Q: What surface of the target does this binder cover? The target is the arsenical resistance operon trans-acting repressor from Bacillota, and the binder is a 94-residue minibinder.

Target: MLNIEIYEEAMCCSTGVCGPEPDETLIKTNQINEYLKQNQIEVQRYNMNNNPNEFIQNKEVIRLIQEKGDEVLPITFIEGNIAKTGAYITQEEADEIITVNQMRNGGCCGGDGCC

Starting binder: SRLREMFEIVEEVLEEYVEELEPGVPGIEKLVELVREKAYKRIEEVLRELRGRGKEEKLTREDMVEIVRRNVLMIFLLYIPEDIADAAIEEANN

This is the structural model for those sequences.
């Protein structure tokens, strides 16, 4: 199963930045991530407030931040490789990821080496 | 004052991160000192900006915790030496 990990800057819901009307970009990103999950893609999201250990334990994240600063966030990894920095996955990118994943799964039926 | 409260939160967050990185790693004390210094300056700047926008009085403790945690972690990540990061990763992997 294809795995996506997203390292994102902290969300400030209690200060009113993420208040009753979240940014349209964040709403769209949540919809895209749910779309990915519905298509048998694992999506893990790590934010700086709730998941500090995940950031500290990923050398690629540390390296990118030390090289480029906080503007490198969000960082998206696909299967442990850097796929995108500085912006969330777009709908077009999600469609492409799903297509590739479906081609991989379509070659197998419910197990190792089947089909 | 809010500044004092936020500085106390900085200390709490730093202690949390030190516990996760094992206190015996060489250089951890210097890293903590550097991060504390930069965090205090950053928090002063944040409060000045919020005061200028009239938002300082609306800050809850939860707001202050979120602001401090975000800024302390970012500073920590910016300055953590590779050998200290390696030690944290090794601890997590057993």
């Amino acid at each position: 199963m294809l795995n996506i990990e997203i390292y994102e800057e902290a969300m400030c819901c209690s200060t009113g930045v993420c208040g009753p009307e979240p940014d349209e970009t964040l709403i769209k990103t949540n919809q895209i991530n749910e779309y990915l999950k519905q298509n048998q893609i694992e999506v893990q999201r790590y934010n700086m407030n709730n998941n500090p250990n995940e950031f500290i334990q990923n050398k690629e994240v540390i390296r990118l931040i030390q090289e480029k600063g906080d503007e490198v966030l969000p960082i998206t990894f696909i299967e442990g490789n850097i796929a995108k920095t500085g912006a969330y996955i777009t709908q077009e990118e999600a469609d492409e990821i799903i297509t590739v994943n479906q081609m991989r799964n379509g070659g197998c039926c419910g197990g190792d080496g089947c089909c | 004052s809010r500044l004092r409260e936020m500085f106390e939160i900085v200390e709490e967050v730093l202690e949390e991160y030190v516990e996760e990185l094992e206190p015996g790693v060489p250089g951890i004390e210097k890293l903590v000192e550097l991060v504390r210094e930069k965090a205090y300056k950053r928090i002063e700047e944040v409060l000045r900006e919020l005061r200028g926008r009239g938002k300082e009085e609306k800050l809850t403790r939860e707001d202050m915790v979120e602001i401090v945690r975000r800024n302390v972690l970012m500073i920590f990540l910016l300055y953590i030496p590779e050998d200290i990061a390696d030690a944290a990763i090794e601890e997590a992997n057993n």

A: It covers a helical patch and the neighboring loops, where hydrophobic side chains lie among polar and charged ones. The binder's third helix makes most of the contacts, flanked by its first and fourth. All structures and binding effects here, however plausible, are computed rather than measured.

Q: The binder's R69, in helix 3, hydrogen-bonds to the backbone of target N49. Would R69S hurt its grip?

A: Yes, predicted binding is far weaker, and no reliable bound arrangement emerges. Serine is probably too short to reach that backbone. The starting sequence remains the working design.

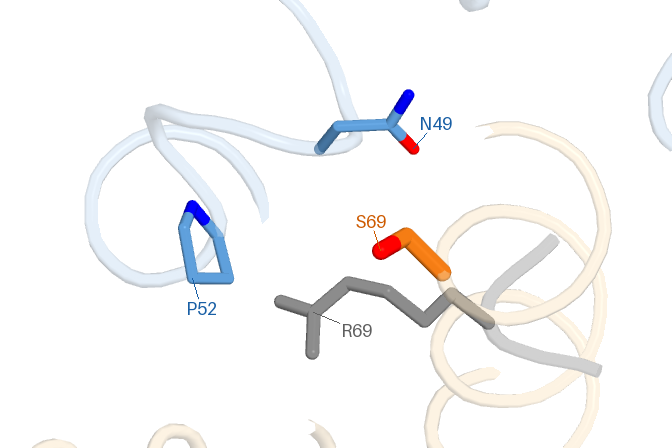
R69S is shown near target N49 and P52, with the old side chain gray, the new one orange and target residues blue. Throughout, dashed lines are the polar contacts of just the one model drawn; the text counts only contacts that most of the models share.

Q: D86, in binder helix 4, forms a salt bridge with target K59. What happens with D86Y?

A: Predicted binding decreases, and the binder's placement becomes uncertain. Tyrosine lacks the negative charge that pairs with lysine, which likely explains the loss. D86 stays.

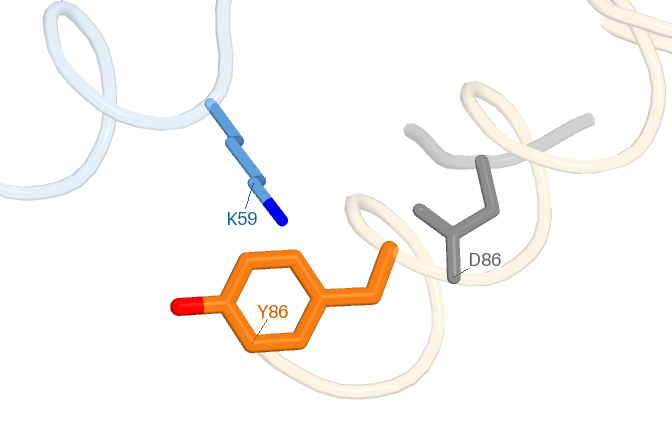
D86Y is shown with target K59.

Q: The binder's loop residue I80 rests against target I62, and its backbone hydrogen-bonds to target Q66. Would I80W be a gain or a loss?

A: A predicted loss, with no dependable fit to examine. Tryptophan is hydrophobic too, but its broad ring may not suit the space isoleucine fills.

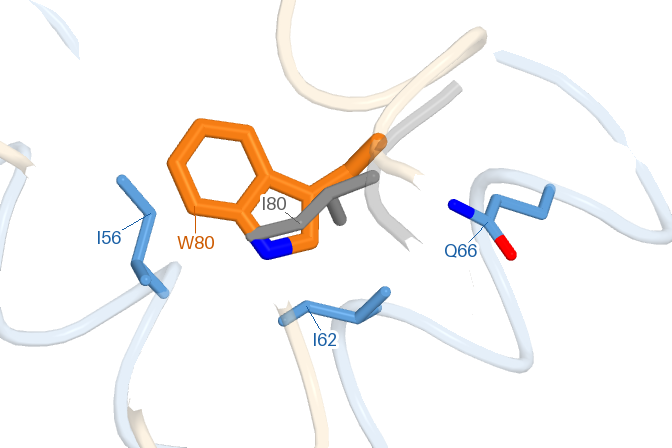
I80W is shown among target I56, I62 and Q66.

Q: L73, in binder helix 3, nestles against target M48, P52 and I56. Is L73M likely to strengthen binding?

A: No, it is predicted to be neutral. Methionine touches the same residues, and binder R70 gains a backbone hydrogen bond to target N49. A hydrophobic side chain of similar size seems to serve equally well. The working design keeps leucine.

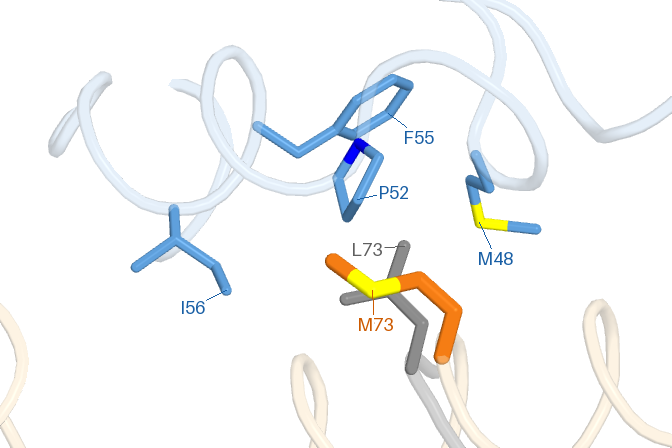
L73M is shown with target M48, P52, F55 and I56.

Q: A92, in binder helix 4, touches target Q57. Should I expect A92E to leave binding intact, or change it?

A: Expect it to stay intact. Glutamate makes no lasting target contact. Binder R70 gains a backbone hydrogen bond to target N49, and binder L77 replaces I80 against target I62. The alanine contact appears dispensable, but the mutation is not kept.

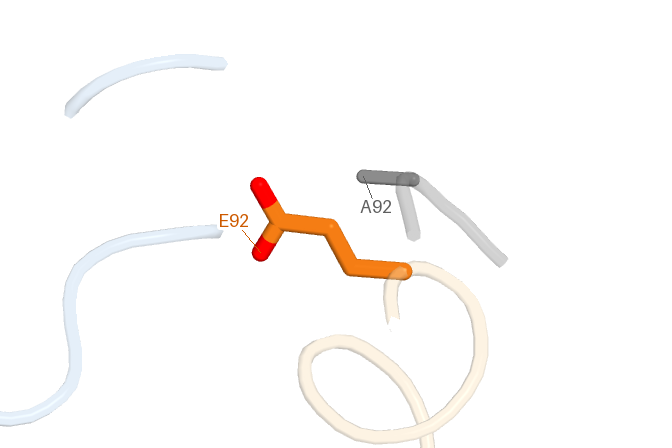
A92E is shown with the old binder laid onto the new pose and no target residue close enough to draw.

Q: E20, in binder helix 1, hydrogen-bonds to target N53. How would you rate E20H?

A: Most likely neutral, by the prediction. Histidine also hydrogen-bonds to N53 and lies against it, suggesting that this uncharged amide has no need for an acidic partner. E20 stays.

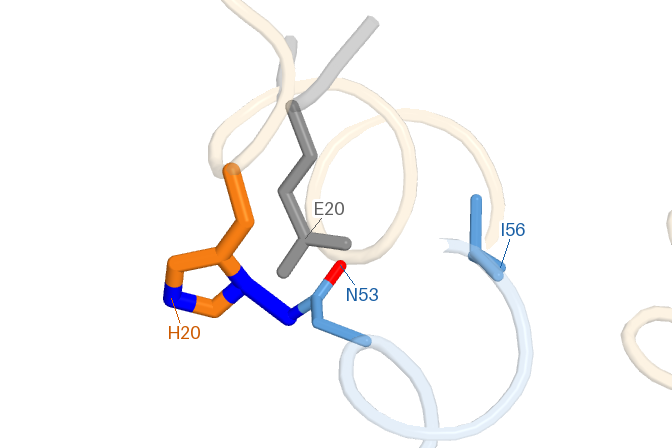
E20H is shown beside target N53 and I56.

Q: Back at the binder's D86, the partner of target K59, would D86H hurt the grip?

A: Yes, it is expected to weaken binding greatly, leaving no trustworthy pose. Histidine is mostly neutral and, like tyrosine, cannot supply a negative charge. Both designs point to the salt bridge as what matters.

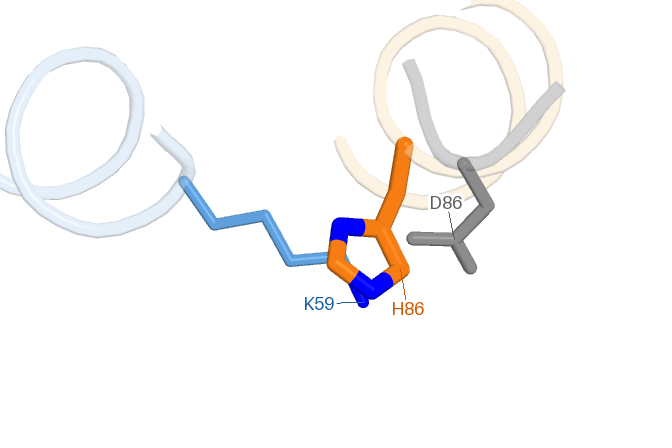
D86H is shown near target K59, with the variant laid onto the earlier design's pose.

Q: R70, in binder helix 3, leans on target A10. What happens to binding with R70L?

A: It falls sharply in the prediction, and the docking is unresolved. Leucine is shorter and cannot form side-chain hydrogen bonds, so it may be a poor match for the polar groups along this target loop.

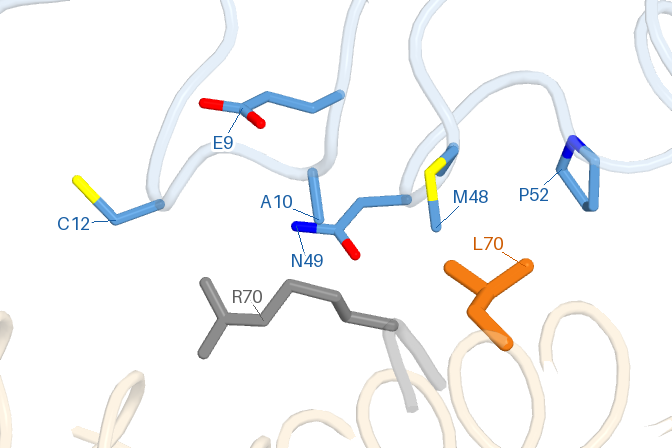
R70L is shown with target E9, A10, C12, M48, N49 and P52.

Q: Would L73R be a gain or a loss, given the binder leucine's contacts with target M48, P52 and I56?

A: A computed loss, without a convincing bound position. Unlike methionine, arginine brings a charge to this hydrophobic patch, and taking that charge out of water is probably costly.

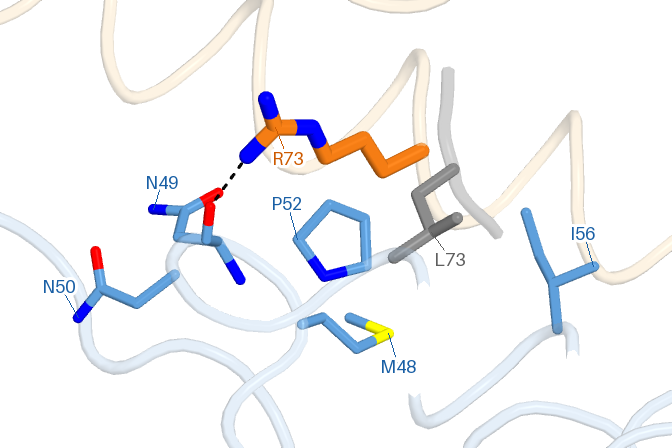
L73R is shown with target M48, N49, N50, P52 and I56.

Q: E82, in binder helix 4, also forms a salt bridge with target K59. Is E82K likely to strengthen binding?

A: No, it is predicted to weaken it severely, and the binder finds no clear seat. Reversing the charge presumably turns attraction to K59 into repulsion.

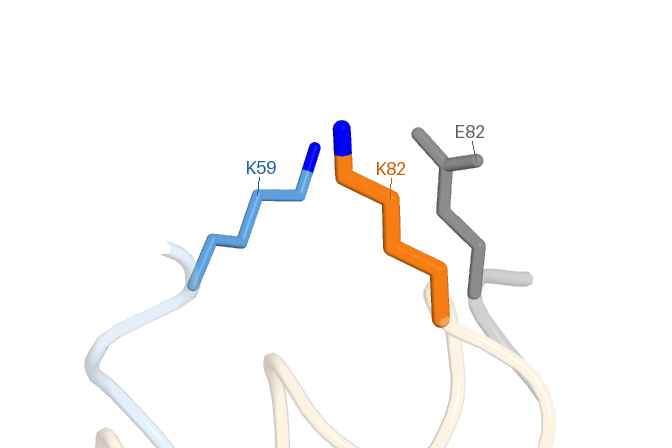
E82K is shown near target K59, with the variant placed on the earlier design's pose.

Q: Should I expect I80Q to change binding? That is the binder isoleucine contacting target I62 and Q66.

A: Yes, expect a large change for the worse, with the complex poorly defined. Glutamine could still offer a backbone hydrogen bond, so the likelier problem is lost hydrophobic packing. Together with I80W, this suggests that both shape and nonpolar character count.

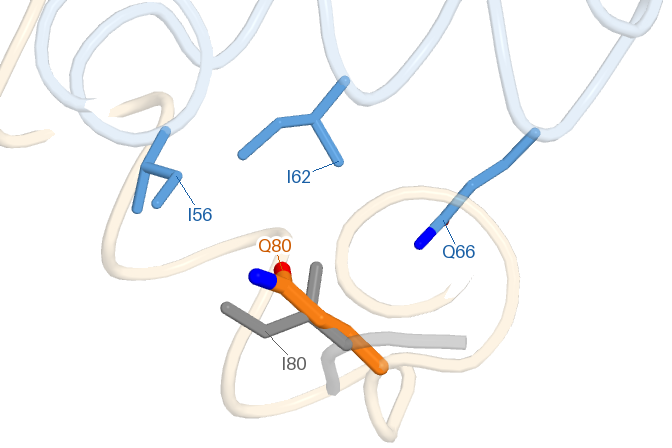
I80Q is shown with target I56, I62 and Q66, the variant overlaid on the earlier design's pose.

Q: Y17, in binder helix 1, lies against target P52. How does Y17F rate?

A: Neutral, as modelled. Phenylalanine keeps the proline contact, although binder I80 loses its packing against target I62. Aromatic rings sit well on proline, and the hydroxyl appears unnecessary. The working design is unchanged.

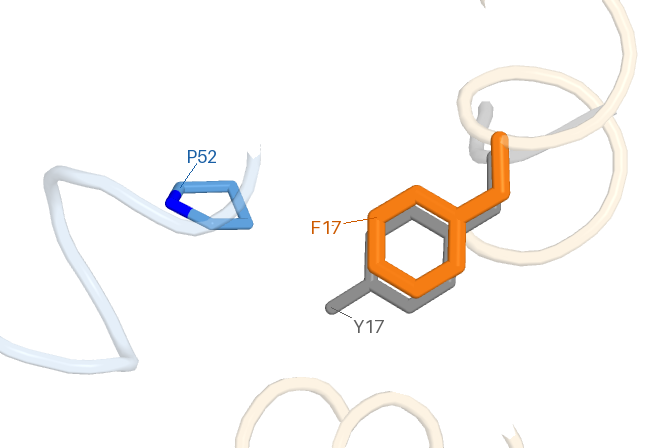
Y17F is shown beside target P52.

Q: Would E82W, replacing the binder glutamate paired with target K59, hurt the grip?

A: Yes, modelled binding weakens, and no pose is credible enough to read contacts from. Losing the salt bridge is the likely cause. The damage is smaller than with lysine, perhaps because tryptophan adds no repelling charge.

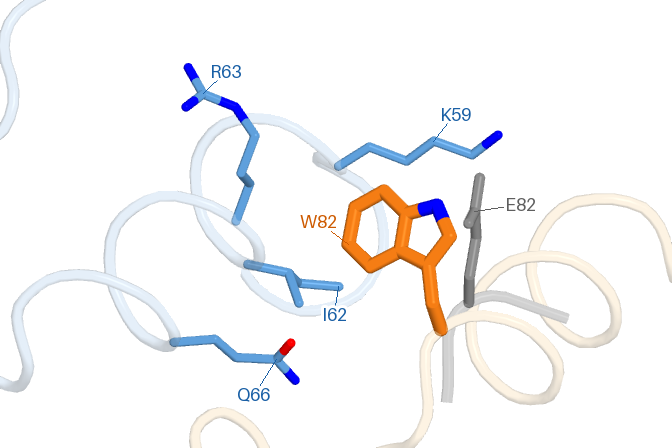
E82W is shown with target K59, I62, R63 and Q66.

Q: The binder's E66, in helix 3, only grazes target M11, C12, C13, S14 and N49. What happens with E66R?

A: Predicted binding increases. Arginine settles against target N49, and its long side chain probably turns a glancing contact into a useful one. E66R joins the working design.

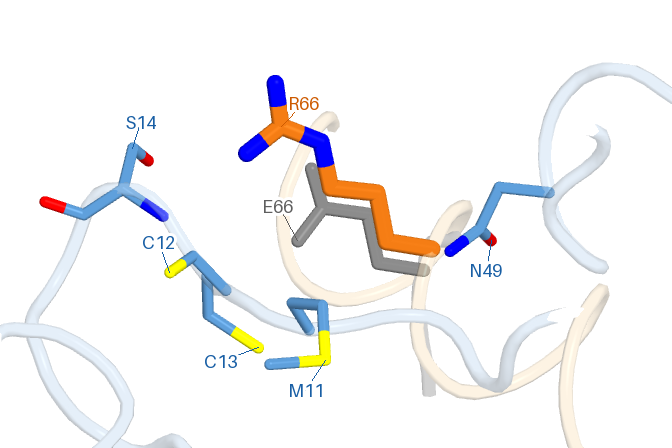
E66R is shown with target M11, C12, C13, S14 and N49.

Q: In that design, binder L73 touches target M48, P52, F55 and I56. Would L73A be a gain or a loss?

A: A large predicted loss, with no well-defined docking. Alanine likely leaves a gap against the hydrophobic patch. With methionine tolerated and arginine disfavored, the position seems to need nonpolar bulk.

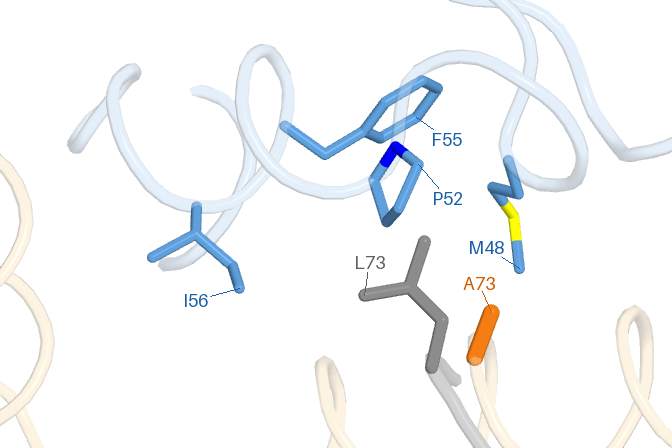
L73A is shown among target M48, P52, F55 and I56.

Q: L77, in binder helix 3, contacts target F55, I56 and I65, and its backbone hydrogen-bonds to target Q66. Is L77P likely to strengthen binding?

A: No, computed binding is much weaker, and the binder's position is in doubt. Proline offers less hydrophobic surface and tends to disrupt helices. Either effect could be responsible, and this design cannot separate them.

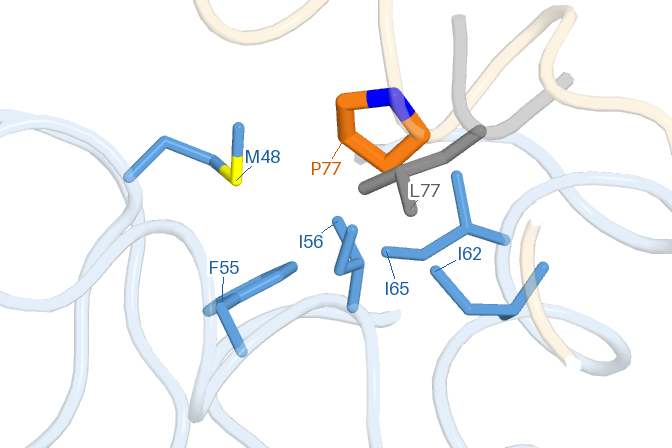
L77P is shown with target M48, F55, I56, I62 and I65.

Q: E91, in binder helix 4, has no persistent contact with the target. Should I expect E91A to leave binding as it is?

A: No, expect a change for the better. Alanine makes no steady contact either, so the contacts do not explain the gain, though alanine does generally favor helices. The working design now carries E66R and E91A.

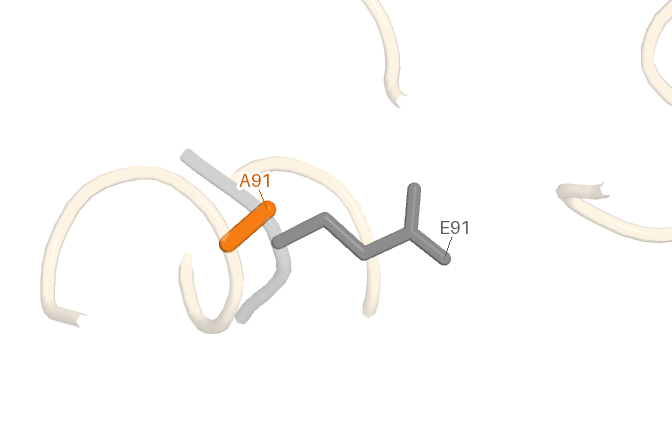
E91A is shown with no target residue near enough to draw.

Q: The binder's R70 now forms salt bridges with the target's E9 and D70, besides touching its A10. How would you rate R70E?

A: Most likely neutral, going by the prediction. Glutamate packs against target E9, M11 and M48 and hydrogen-bonds to the backbone of target A10 and M11. Elsewhere, binder R42 gains a hydrogen bond to the backbone of target S14, while binder I67 and R69 pack against target G16 and N49, respectively.

These gains may offset the lost salt bridges and the like charge close to target E9. Leucine, tried on the starting design, could not offer such side-chain hydrogen bonds. The working design retains R70.

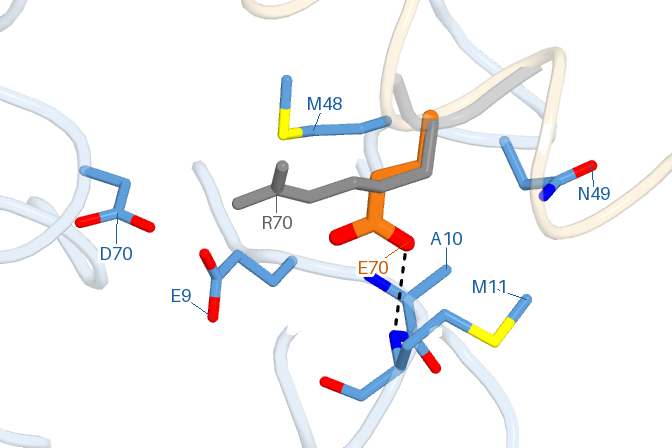
R70E is shown with target E9, A10, M11, M48, N49 and D70.

Q: E22, in a binder loop, makes no stable target contact. Would E22F hurt the grip?

A: No, it is predicted to improve it greatly. Phenylalanine rests on target I56, and neighboring binder L21 now meets target P52, N53 and I56, while binder E20 loses its hydrogen bond to N53. Covering more of the hydrophobic patch probably outweighs that loss. E22F is kept.

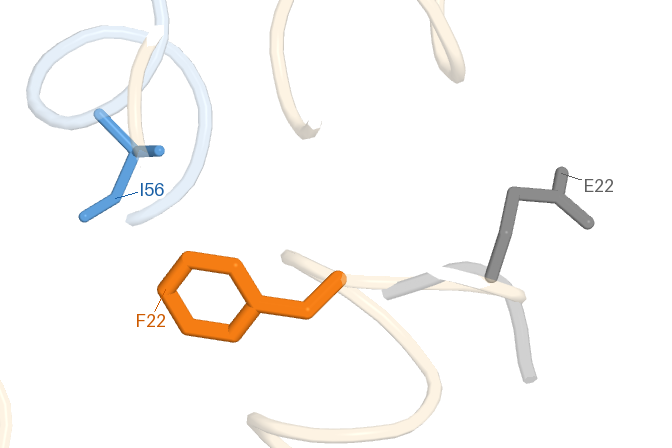
E22F is shown beside target I56, with the old binder laid onto the new pose.

Q: Which design comes out best overall?

A: The one combining E22F, E66R and E91A. Its predicted binding is far better than that of the starting design, and its interface is modelled with confidence.

Final binder: SRLREMFEIVEEVLEEYVEELFPGVPGIEKLVELVREKAYKRIEEVLRELRGRGKEEKLTREDMVRIVRRNVLMIFLLYIPEDIADAAIEAANN

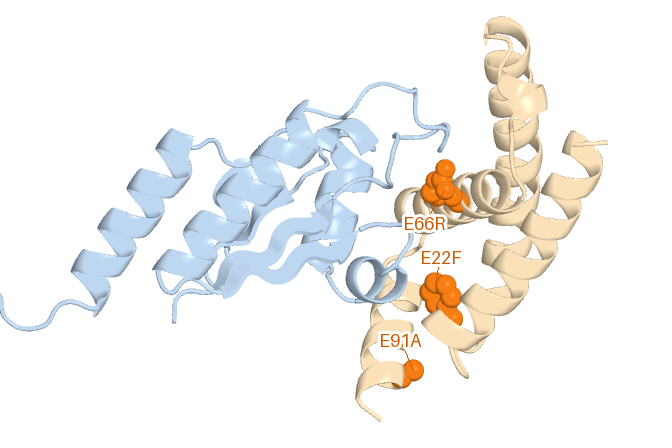
The whole final complex is shown with the target pale blue, the binder pale orange and the side chains that differ from the start as orange spheres.

Q: What does this target want from a binder?

A: The predictions favor a well-fitted hydrophobic center. Binder L73, L77 and I80 cover the target patch formed by M48, P52, F55, I56, I62 and I65. Position 73 takes leucine or methionine, 77 favors leucine over proline, and 80 favors isoleucine over the bulkier and more polar replacements tried. Phenylalanine at binder position 22 extends the cover over target I56, and either tyrosine or phenylalanine serves at binder position 17.

Around that center, they favor acidic side chains at binder positions 82 and 86, facing target K59, and arginines at 66 and 69, reaching target N49. Binder position 70 seems to need a long side chain capable of polar contacts, with either charge tolerated. Binder positions 20 and 92 accept the replacements tried, and alanine is preferred to glutamate at 91 without an evident contact.

The predictions argue against shrinking or charging the hydrophobic center, putting proline at 77, shortening R69, placing leucine at 70, or removing either negative charge beside target K59.